Client: The target is an HTH arsR-type domain-containing protein from Corynebacterium: MTTVQLAFNNSAAASVIAALDSPLRISIITRLAERDHYVHELVKATGKSQPLISQHLRVLKQAGIVSSERNGREVTYSLVAPEVLTLLEDAAKIAS

The starting antibody Fv is: VH: QVQLVQSGAEVKKPGSSVKVSCKASGGTFTRYAMHWVRQAPGQGLEWIGMIDPESGYTNYNQKFKGRATITADKSTSTAYMELSSLRSEDTAVYYCARFVYSSPSYSWYWGQGTLVTVSS VL: QIQLTQSPSSLSASVGDRVTITCSASSSVGSIYWYQQKPGKAPKAWIYLTSRLQSGVPSRFSGSGSGTDYTLTISSLQPEDFATYYCQQHYYGRLTFGGGTKVEIK

A model of the two together, with the target as the first chain:
């Protein structure tokens, strides 16, 4: 048998890695690793526009890395896949 | 290097309040949350609450809501935890702690602890 | 609110034994942190992100798990390993701790 089946789903792994391929999304993840944030808090923390932050949050949510919850008129985002911090740590070690 | 230095031991009477301080150094004070945790003699670790010094956001363990107040002073890089209506069950060592990125790894850093004794 | 249940609450073991401590969460968490605490001392960060050893932690320690079930293992217990071990999570910026496991020499 000349084909080796990989230990993980290539498509799922690529989806997560693609979501991490952004310095801005990485900074959002590190903020959410400490606590949930409202969108406006992430806007203030990053200095980027709200439409841009919302677009990046949708990318992270679609990848299963963050989730959102409505609290009254505002939406809170949470890190629900903290395993990505392990990936980011390893990437930083490789780069150093 | 990240360091957390807490105020000294205190002896308090029931019904009074205590305010414990935690001075941070070796990093950006406002970037990371500060947590407060206590440990009664012979007991496990119990989370009291946290503050985000940048925004003033706080979150409390429901058990302490209404009695605990956590604050931060950016100008002195110091967080505070005040516990009111003290009882003998509040006798414990009180710790501050932070989850900080110190390249290349995340780590939890803890203060040395502050013994608060509540006795009549 | 996520609760962590450690098992056992205490154990007695001999130098050289393999020791396993479990930490079960009431709902799925993505990562667990482990602390070693000796009497009269603050807890020391020991294992972070489930399986990563803090600097200075001996390689005989390991952590594993996912979802709700996590373990700390000591492959060959040494005299300096007698301590209480706590698991911790901080999902949603709220900390919870396991009840602790006291490891004693036999």
């Amino acid at each position: 048998m000349t084909t080796v089946q990989l230990a993980f789903n290539n498509s799922a792994a690529a989806s997560v890695i693609a979501a991490l391929d952004s310095p801005l999304r990485i900074s959002i993840i590190t903020r959410l690793a400490e606590r949930d944030h409202y969108v406006h808090e992430l806007v203030k923390a990053t200095g980027k526009s709200q439409p841009l932050i919302s677009q990046h949050l949708r990318v992270l949510k679609q990848a299963g890395i963050v989730s959102s919850e409505r609290n009254g008129r505002e939406v809170t985002y949470s890190l629900v896949a903290p395993e990505v911090l392990t990936l980011l740590e390893d990437a930083a070690k490789i780069a150093s | 290097q990240v360091q957390l230095v807490q105020s000294g031991a205190e002896v308090k009477k029931p019904g009074s309040s205590v305010k414990v301080s935690c001075k941070a150094s070796g990093g950006t004070f406002t970037r990371y949350a500060m947590h407060w945790v206590r440990q009664a003699p012979g007991q496990g670790l119990e989370w009291i609450g946290m503050i985000d010094p940048e925004s003033g956001y706080t979150n409390y363990n429901q058990k302490f809501k209404g009695r605990a107040t956590i604050t931060a002073d950016k100008s002195t890089s110091t967080a505070y935890m005040e516990l009111s209506s003290l009882r003998s069950e509040d006798t414990a060592v009180y710790y501050c702690a932070r989850f900080v990125y110190s390249s290349p790894s995340y780590s939890w850093y803890w203060g040395q602890g502050t013994l608060v004794t509540v006795s009549s | 609110q996520i609760q962590l249940t450690q098992s056992p609450s205490s154990l007695s073991a001999s130098v050289g034994d393999r020791v396993t401590i479990t930490c079960s969460a009431s709902s799925s968490v993505g990562s667990i942190y482990w602390y070693q605490q000796k009497p009269g001392k603050a807890p020391k960060a020991w294992i972070y992100l489930t399986s990563r050893l803090q600097s200075g932690v001996p390689s005989r320690f390991s952590g594993s798990g996912s979802g709700t079930d996590y373990t700390l293992t000591i492959s060959s217990l040494q005299p300096e390993d007698f301590a209480t071990y706590y698991c911790q999570q901080h999902y949603y910026g709220r900390l919870t701790f396991g009840g602790g496991t006291k490891v004693e020499i036999k």

Consultant: All structures and changes in binding discussed here are computed predictions, not laboratory measurements.

Client: Numbering each chain sequentially, the first mutation is heavy-chain Y32V. What happens?

Consultant: The variant is predicted to bind worse. Heavy-chain Tyr32 rests against target Glu34, and valine may be too short to replace the ring, though the variant cannot be placed reliably. The starting design remains the incumbent, the best so far.

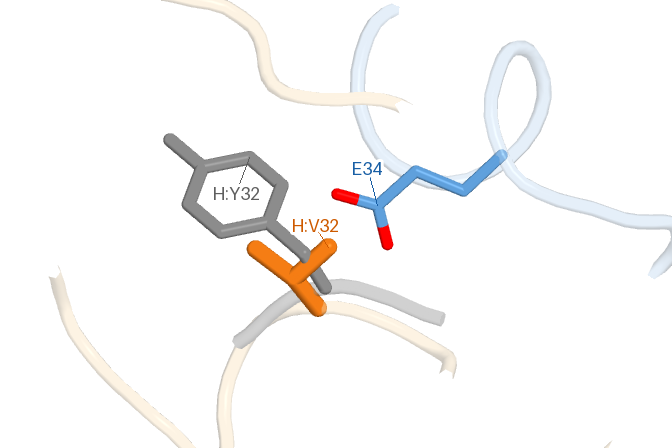
Heavy-chain Y32V beside target Glu34, with the old side chain gray, the new one orange and target residues blue. Only one of the repeated predictions is pictured each time, with dashes for its possible hydrogen bonds; the text counts only contacts that most of the models share.

Client: What about heavy-chain Y32L + light-chain R52L?

Consultant: That is expected to be a much weaker binder, with no dependable pose. Besides the ring against target Glu34, it gives up light-chain Arg52 in CDR-L2, which touches target Thr86 and forms salt bridges with target Glu89 and Asp90. Leucine cannot pair with those acids, but either mutation could contribute.

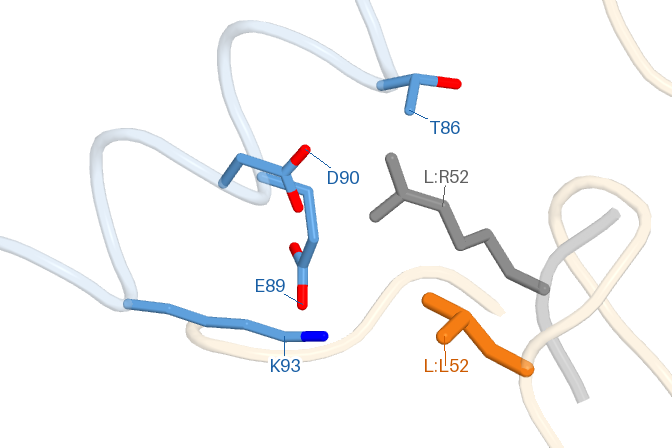
Light-chain R52L with target Thr86, Glu89, Asp90 and Lys93.

Client: And heavy-chain R31Y alone?

Consultant: It is predicted to bind far worse. This CDR-H1 arginine hydrogen-bonds to target Thr30 and forms a salt bridge with target Glu34, despite lying against the similarly charged target Arg31. The variant's placement is uncertain, but those attractions seem to outweigh the repulsion.

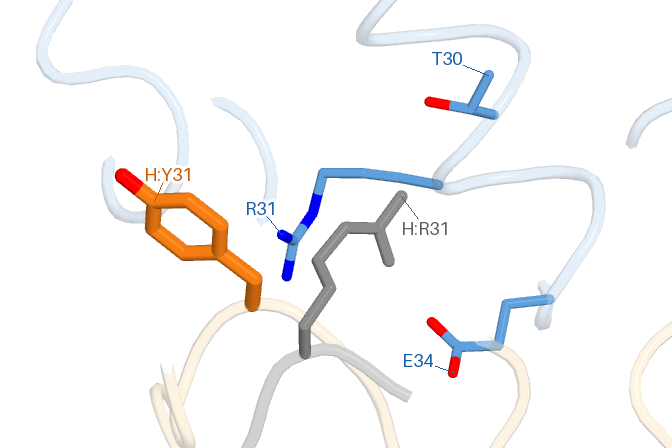
Heavy-chain R31Y with target Thr30, Arg31 and Glu34.

Client: How does light-chain G30I fare?

Consultant: A weaker binder is expected. The CDR-L1 glycine only grazes target Pro82 and Glu83, so its contacts explain little. A branched side chain might crowd or strain the loop, but there is no trustworthy pose to show it.

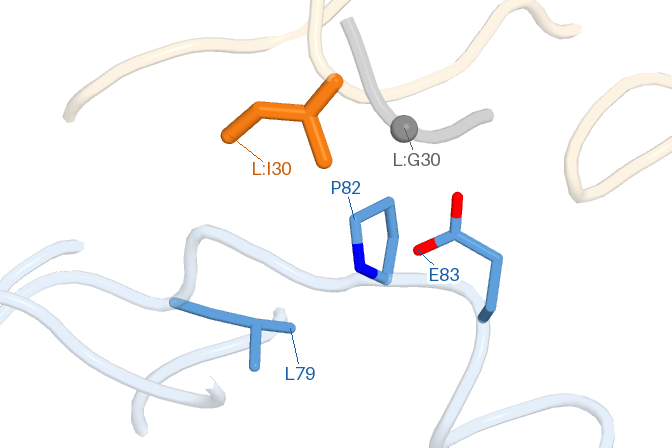
Light-chain G30I near target Leu79, Pro82 and Glu83.

Client: What comes of light-chain H90E + Y92L, both in CDR-L3?

Consultant: The pair is predicted to bind much worse and cannot be positioned with confidence. Light-chain His90 hydrogen-bonds to the backbone of target Ala33, while light-chain Tyr92 lies against target Asp36 and Ser78. Losing either contact could matter, as could bringing an acid to an already acidic surface.

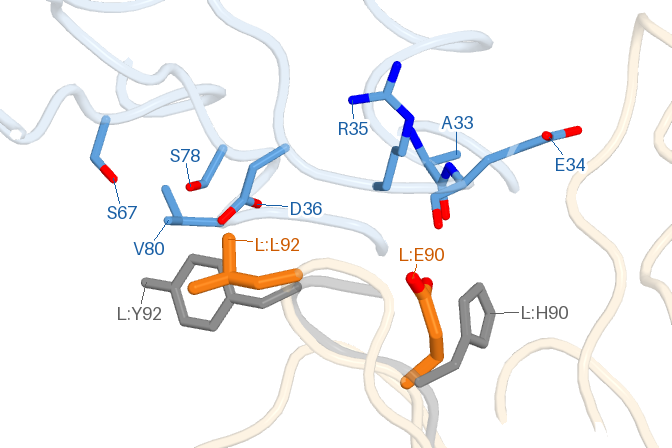
Light-chain H90E + Y92L laid onto the earlier pose, near target Ala33, Asp36, Ser67, Ser78 and Val80.

Client: And heavy-chain S105T + light-chain S31D?

Consultant: This is expected to be a far weaker binder, so the starting design stays. Heavy-chain Ser105 in CDR-H3 hydrogen-bonds to target Glu89, and light-chain Ser31 in CDR-L1 sits against target Pro82. Aspartate may be poorly suited to that nonpolar ring, but the pose is unresolved and the two effects are inseparable.

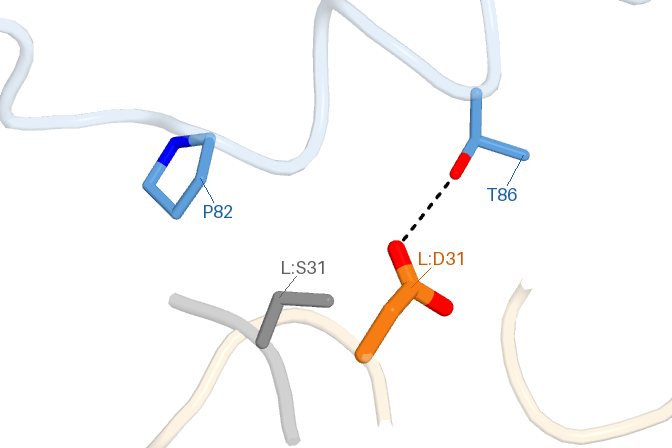
Light-chain S31D with target Pro82 and Thr86.

Client: What does heavy-chain Y57R do in CDR-H2?

Consultant: It is predicted to bind better and becomes the incumbent. The tyrosine lies against target Arg35, whereas the arginine reaches target Tyr38 and Thr76 as the antibody shifts. Target Arg35 now meets heavy-chain Ala33 and the backbone of heavy-chain Arg31, and heavy-chain Phe99 meets target Ala33. Hydrogen bonds to target Thr30 and Glu34 are lost, so the benefit may come from the new seating as a whole.

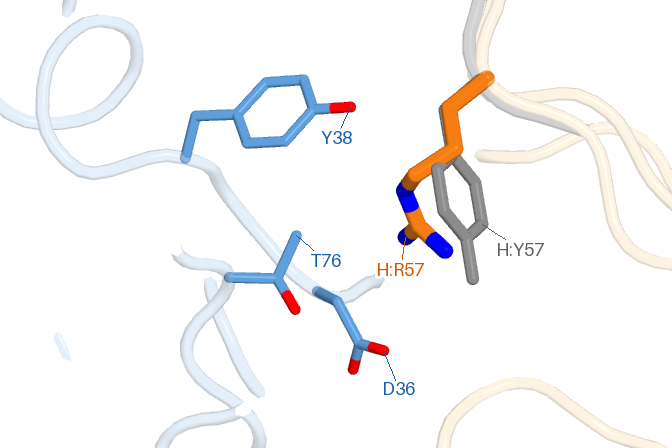
Heavy-chain Y57R with target Asp36, Tyr38 and Thr76, the old binder laid onto the new pose.

Client: On that background, what about heavy-chain F99Y + light-chain H90M?

Consultant: The result is expected to be a stronger binder, and both mutations carry forward. Heavy-chain Tyr99 in CDR-H3 keeps a ring against target Ala33, which light-chain Met90, like the histidine in this pose, only brushes. Heavy-chain Tyr101 gains contact with target Thr30, while heavy-chain Asp52 loses its packing against target Arg35. These modest changes do not reveal which mutation helps.

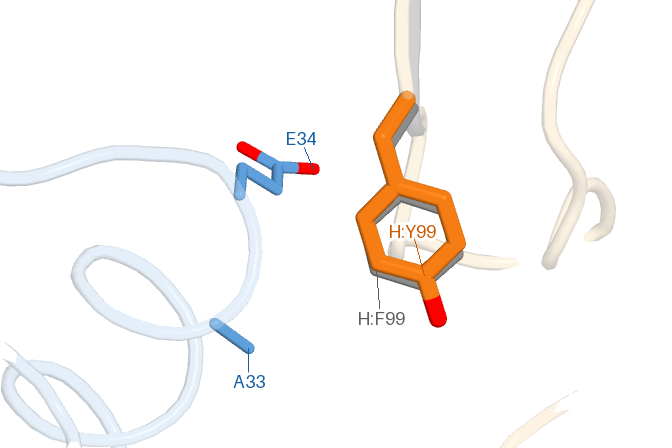
Heavy-chain F99Y with target Ala33 and Glu34.

Client: How about heavy-chain S55A + light-chain L49V?

Consultant: That combination is predicted to bind far worse. Heavy-chain Ser55 in CDR-H2 touches target Tyr38, but alanine merely skims target Glu41. Light-chain Leu49 in CDR-L2 meets target Leu85, while valine contacts target Glu83 and Thr86 instead. Trading a hydrophobic partner for polar ones may be costly, and heavy-chain Tyr99 also leaves target Ala33.

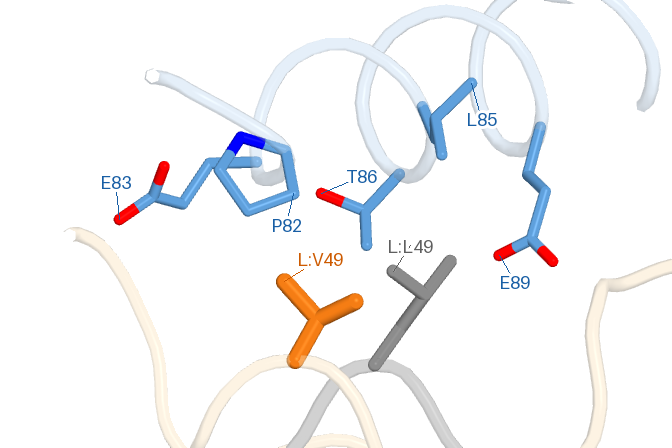
Light-chain L49V among target Pro82, Glu83, Leu85, Thr86 and Glu89.

Client: What follows from heavy-chain Y101A + light-chain L49Y?

Consultant: A much weaker binder is expected, without a reliable pose. Heavy-chain Tyr101 in CDR-H3 spreads over target Thr30, Ala33, Glu34 and Leu85 and hydrogen-bonds to target Glu89. Alanine cannot span that patch. The light-chain mutation alters another partner of target Leu85, so both may contribute.

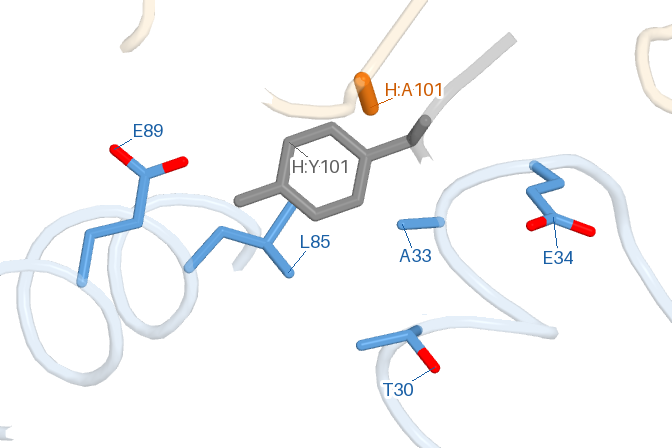
Heavy-chain Y101A with target Thr30, Ala33, Glu34, Leu85 and Glu89.

Client: And heavy-chain R31W + Y99N?

Consultant: This variant is predicted to bind much worse, and its position is unclear. Tryptophan cannot reproduce the arginine's salt bridge with target Glu34, and asparagine removes the ring against target Ala33. The result agrees with heavy-chain R31Y in suggesting that an aromatic is no substitute for that charge, though neither mutation is isolated here.

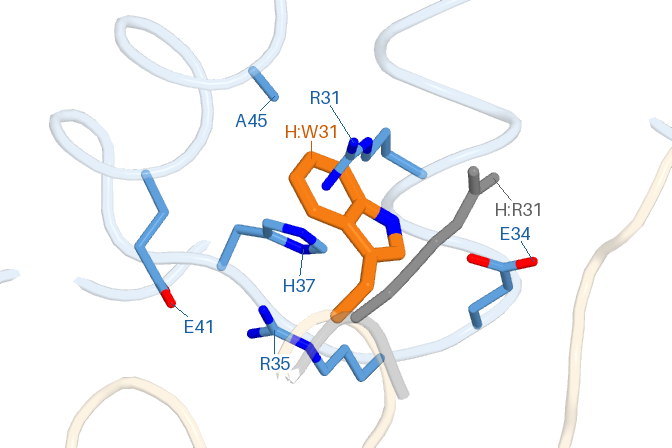
Heavy-chain R31W laid onto the earlier pose, near target Arg31, Glu34 and Arg35.

Client: What about heavy-chain R57K + Y101A?

Consultant: It is expected to be a weaker binder. The arginine rests against target Thr76, whereas lysine makes only glancing contact with target Tyr38, Asn71 and Thr76. Alanine still touches target Glu34 and keeps the backbone hydrogen bond to it, but loses the tyrosine's other contacts. The milder drop hints that light-chain L49Y adds to the damage in the earlier Y101A round.

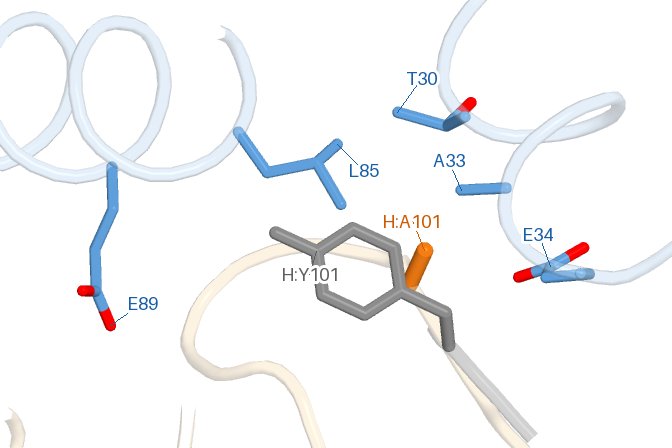
Heavy-chain Y101A beside target Glu34, with target Thr30, Ala33, Leu85 and Glu89 also drawn.

Client: How does heavy-chain S55V + light-chain Y91H compare?

Consultant: It is predicted to bind better and takes over as the incumbent. Valine keeps the serine's contact with target Tyr38 and adds target Glu41. Heavy-chain Arg57 leaves target Thr76 and hydrogen-bonds to the backbone of target Asp36. In CDR-L3, light-chain His91 has no stable partner, whereas the tyrosine touches target Val80. Fuller packing by valine is a plausible cause, but it is never tested alone.

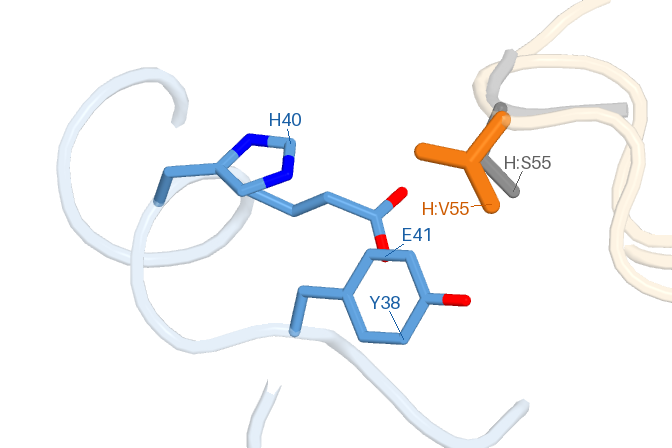
Heavy-chain S55V with target Tyr38, His40 and Glu41.

Client: What happens with heavy-chain R57Y + light-chain G30N?

Consultant: Together they are predicted to bind worse. The incumbent's arginine contacts target Asp36 and Tyr38 and forms a salt bridge with target Glu41, while tyrosine returns to target Arg35. The antibody shifts, and heavy-chain Arg31 loses its salt bridge with target Glu34. Asparagine meets target Pro82 more fully than glycine does, apparently without compensating.

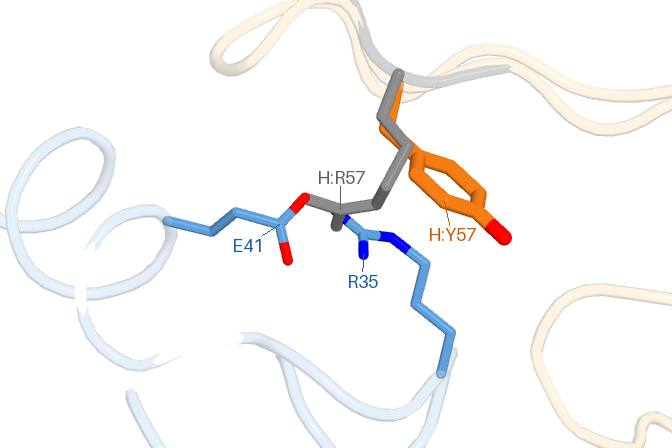
Heavy-chain R57Y with target Arg35 and Glu41, the old binder laid onto the new pose.

Client: And heavy-chain Y32H + light-chain L49Y?

Consultant: That design is expected to be a far weaker binder. Locally little changes: histidine still meets target Glu34, and the new tyrosine keeps target Leu85 while adding target Thr86. However, heavy-chain Tyr101 loses target Thr30 and Ala33, and heavy-chain Ala33 loses target Arg35, suggesting a cost elsewhere in the interface.

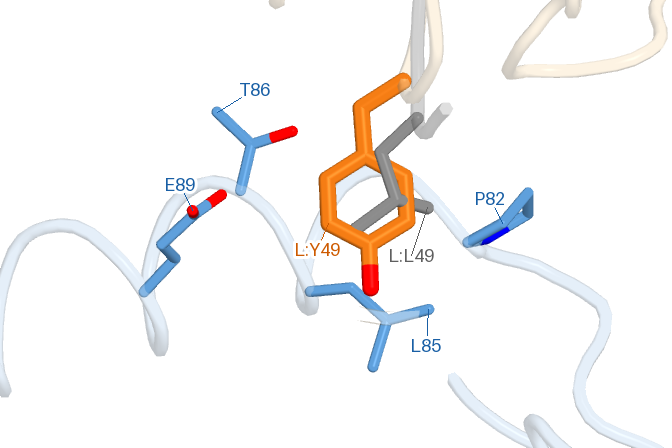
Light-chain L49Y with target Pro82, Leu85, Thr86 and Glu89.

Client: What does light-chain L49F do by itself?

Consultant: It is predicted to bind far worse. Phenylalanine still touches target Leu85, and light-chain Tyr48 gains a hydrogen bond to target Glu89, yet the same heavy-chain contacts disappear as in the previous round. A single mutation suffices here, so a ring at this position probably disturbs how the heavy chain sits. Given the valine result, leucine's shape seems to matter beyond its hydrophobicity.

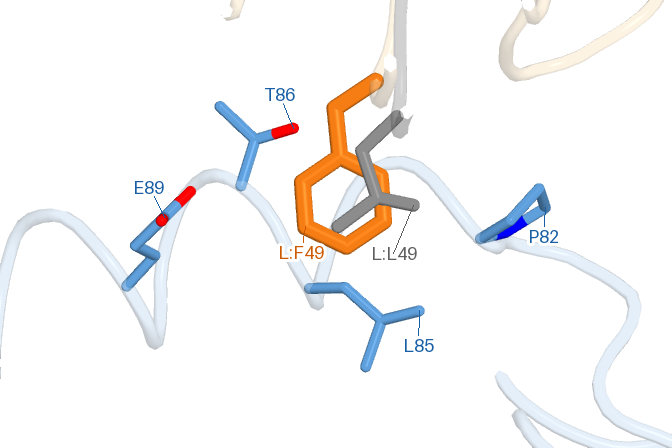
Light-chain L49F with target Pro82, Leu85, Thr86 and Glu89.

Client: How about light-chain Y48H + G93E?

Consultant: A weaker binder is expected. At framework position 48, both side chains scarcely reach target Glu89. In CDR-L3, glycine only grazes target Asp36, while glutamate contacts target Arg35 and Asp36 and hydrogen-bonds to the latter's backbone. That also puts two acids together, and heavy-chain Arg57 loses its salt bridge with target Glu41, which may outweigh the gains.

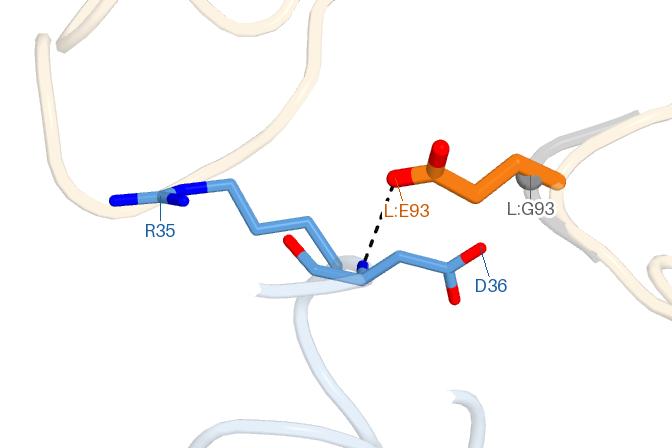
Light-chain G93E with target Arg35 and Asp36.

Client: Which design comes out best overall?

Consultant: The incumbent carrying heavy-chain S55V + Y57R + F99Y and light-chain H90M + Y91H. It is predicted to bind far better than the start, with a confidently modelled interface.

Its sequence is: VH: QVQLVQSGAEVKKPGSSVKVSCKASGGTFTRYAMHWVRQAPGQGLEWIGMIDPEVGRTNYNQKFKGRATITADKSTSTAYMELSSLRSEDTAVYYCARYVYSSPSYSWYWGQGTLVTVSS VL: QIQLTQSPSSLSASVGDRVTITCSASSSVGSIYWYQQKPGKAPKAWIYLTSRLQSGVPSRFSGSGSGTDYTLTISSLQPEDFATYYCQQMHYGRLTFGGGTKVEIK

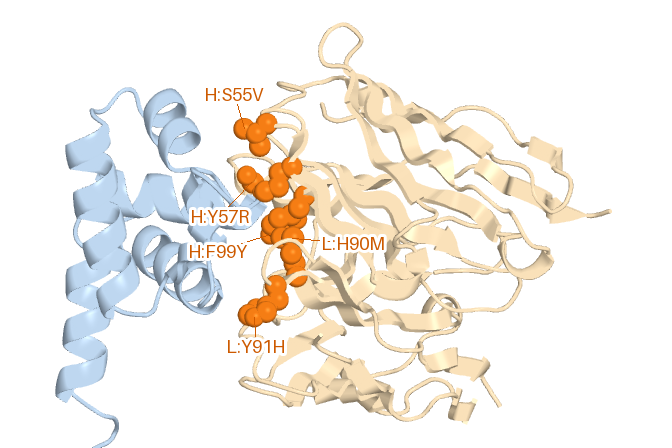
The final complex, with the target pale blue, the binder pale orange and side chains that differ from the start as orange spheres.

Client: So what does this target want from a binder?

Consultant: The predictions favor arginines facing its acids: heavy-chain Arg31 at target Glu34, heavy-chain Arg57 at target Glu41, and light-chain Arg52 at target Glu89 and Asp90. They favor aromatic rings against the helix bearing target Thr30, Ala33 and Glu34, supplied by heavy-chain Tyr32, Tyr99 and the wide-reaching Tyr101. Well-fitted aliphatic side chains complete the interface, with light-chain Leu49 on target Leu85 and heavy-chain Val55 on target Tyr38. On the light chain, they also support keeping Gly30 and Ser31 small, and Tyr92 against target Ser67, Ser78 and Val80.

They disfavor aromatics at heavy-chain 31 and 57 or light-chain 49, smaller side chains at heavy-chain 32 and 101, and new acids in CDR-L1 or CDR-L3. The evidence is firmest for heavy-chain 31, 32 and 57 and light-chain 30 and 49, where single mutations isolate the effect. The other preferences are inferred from paired mutations.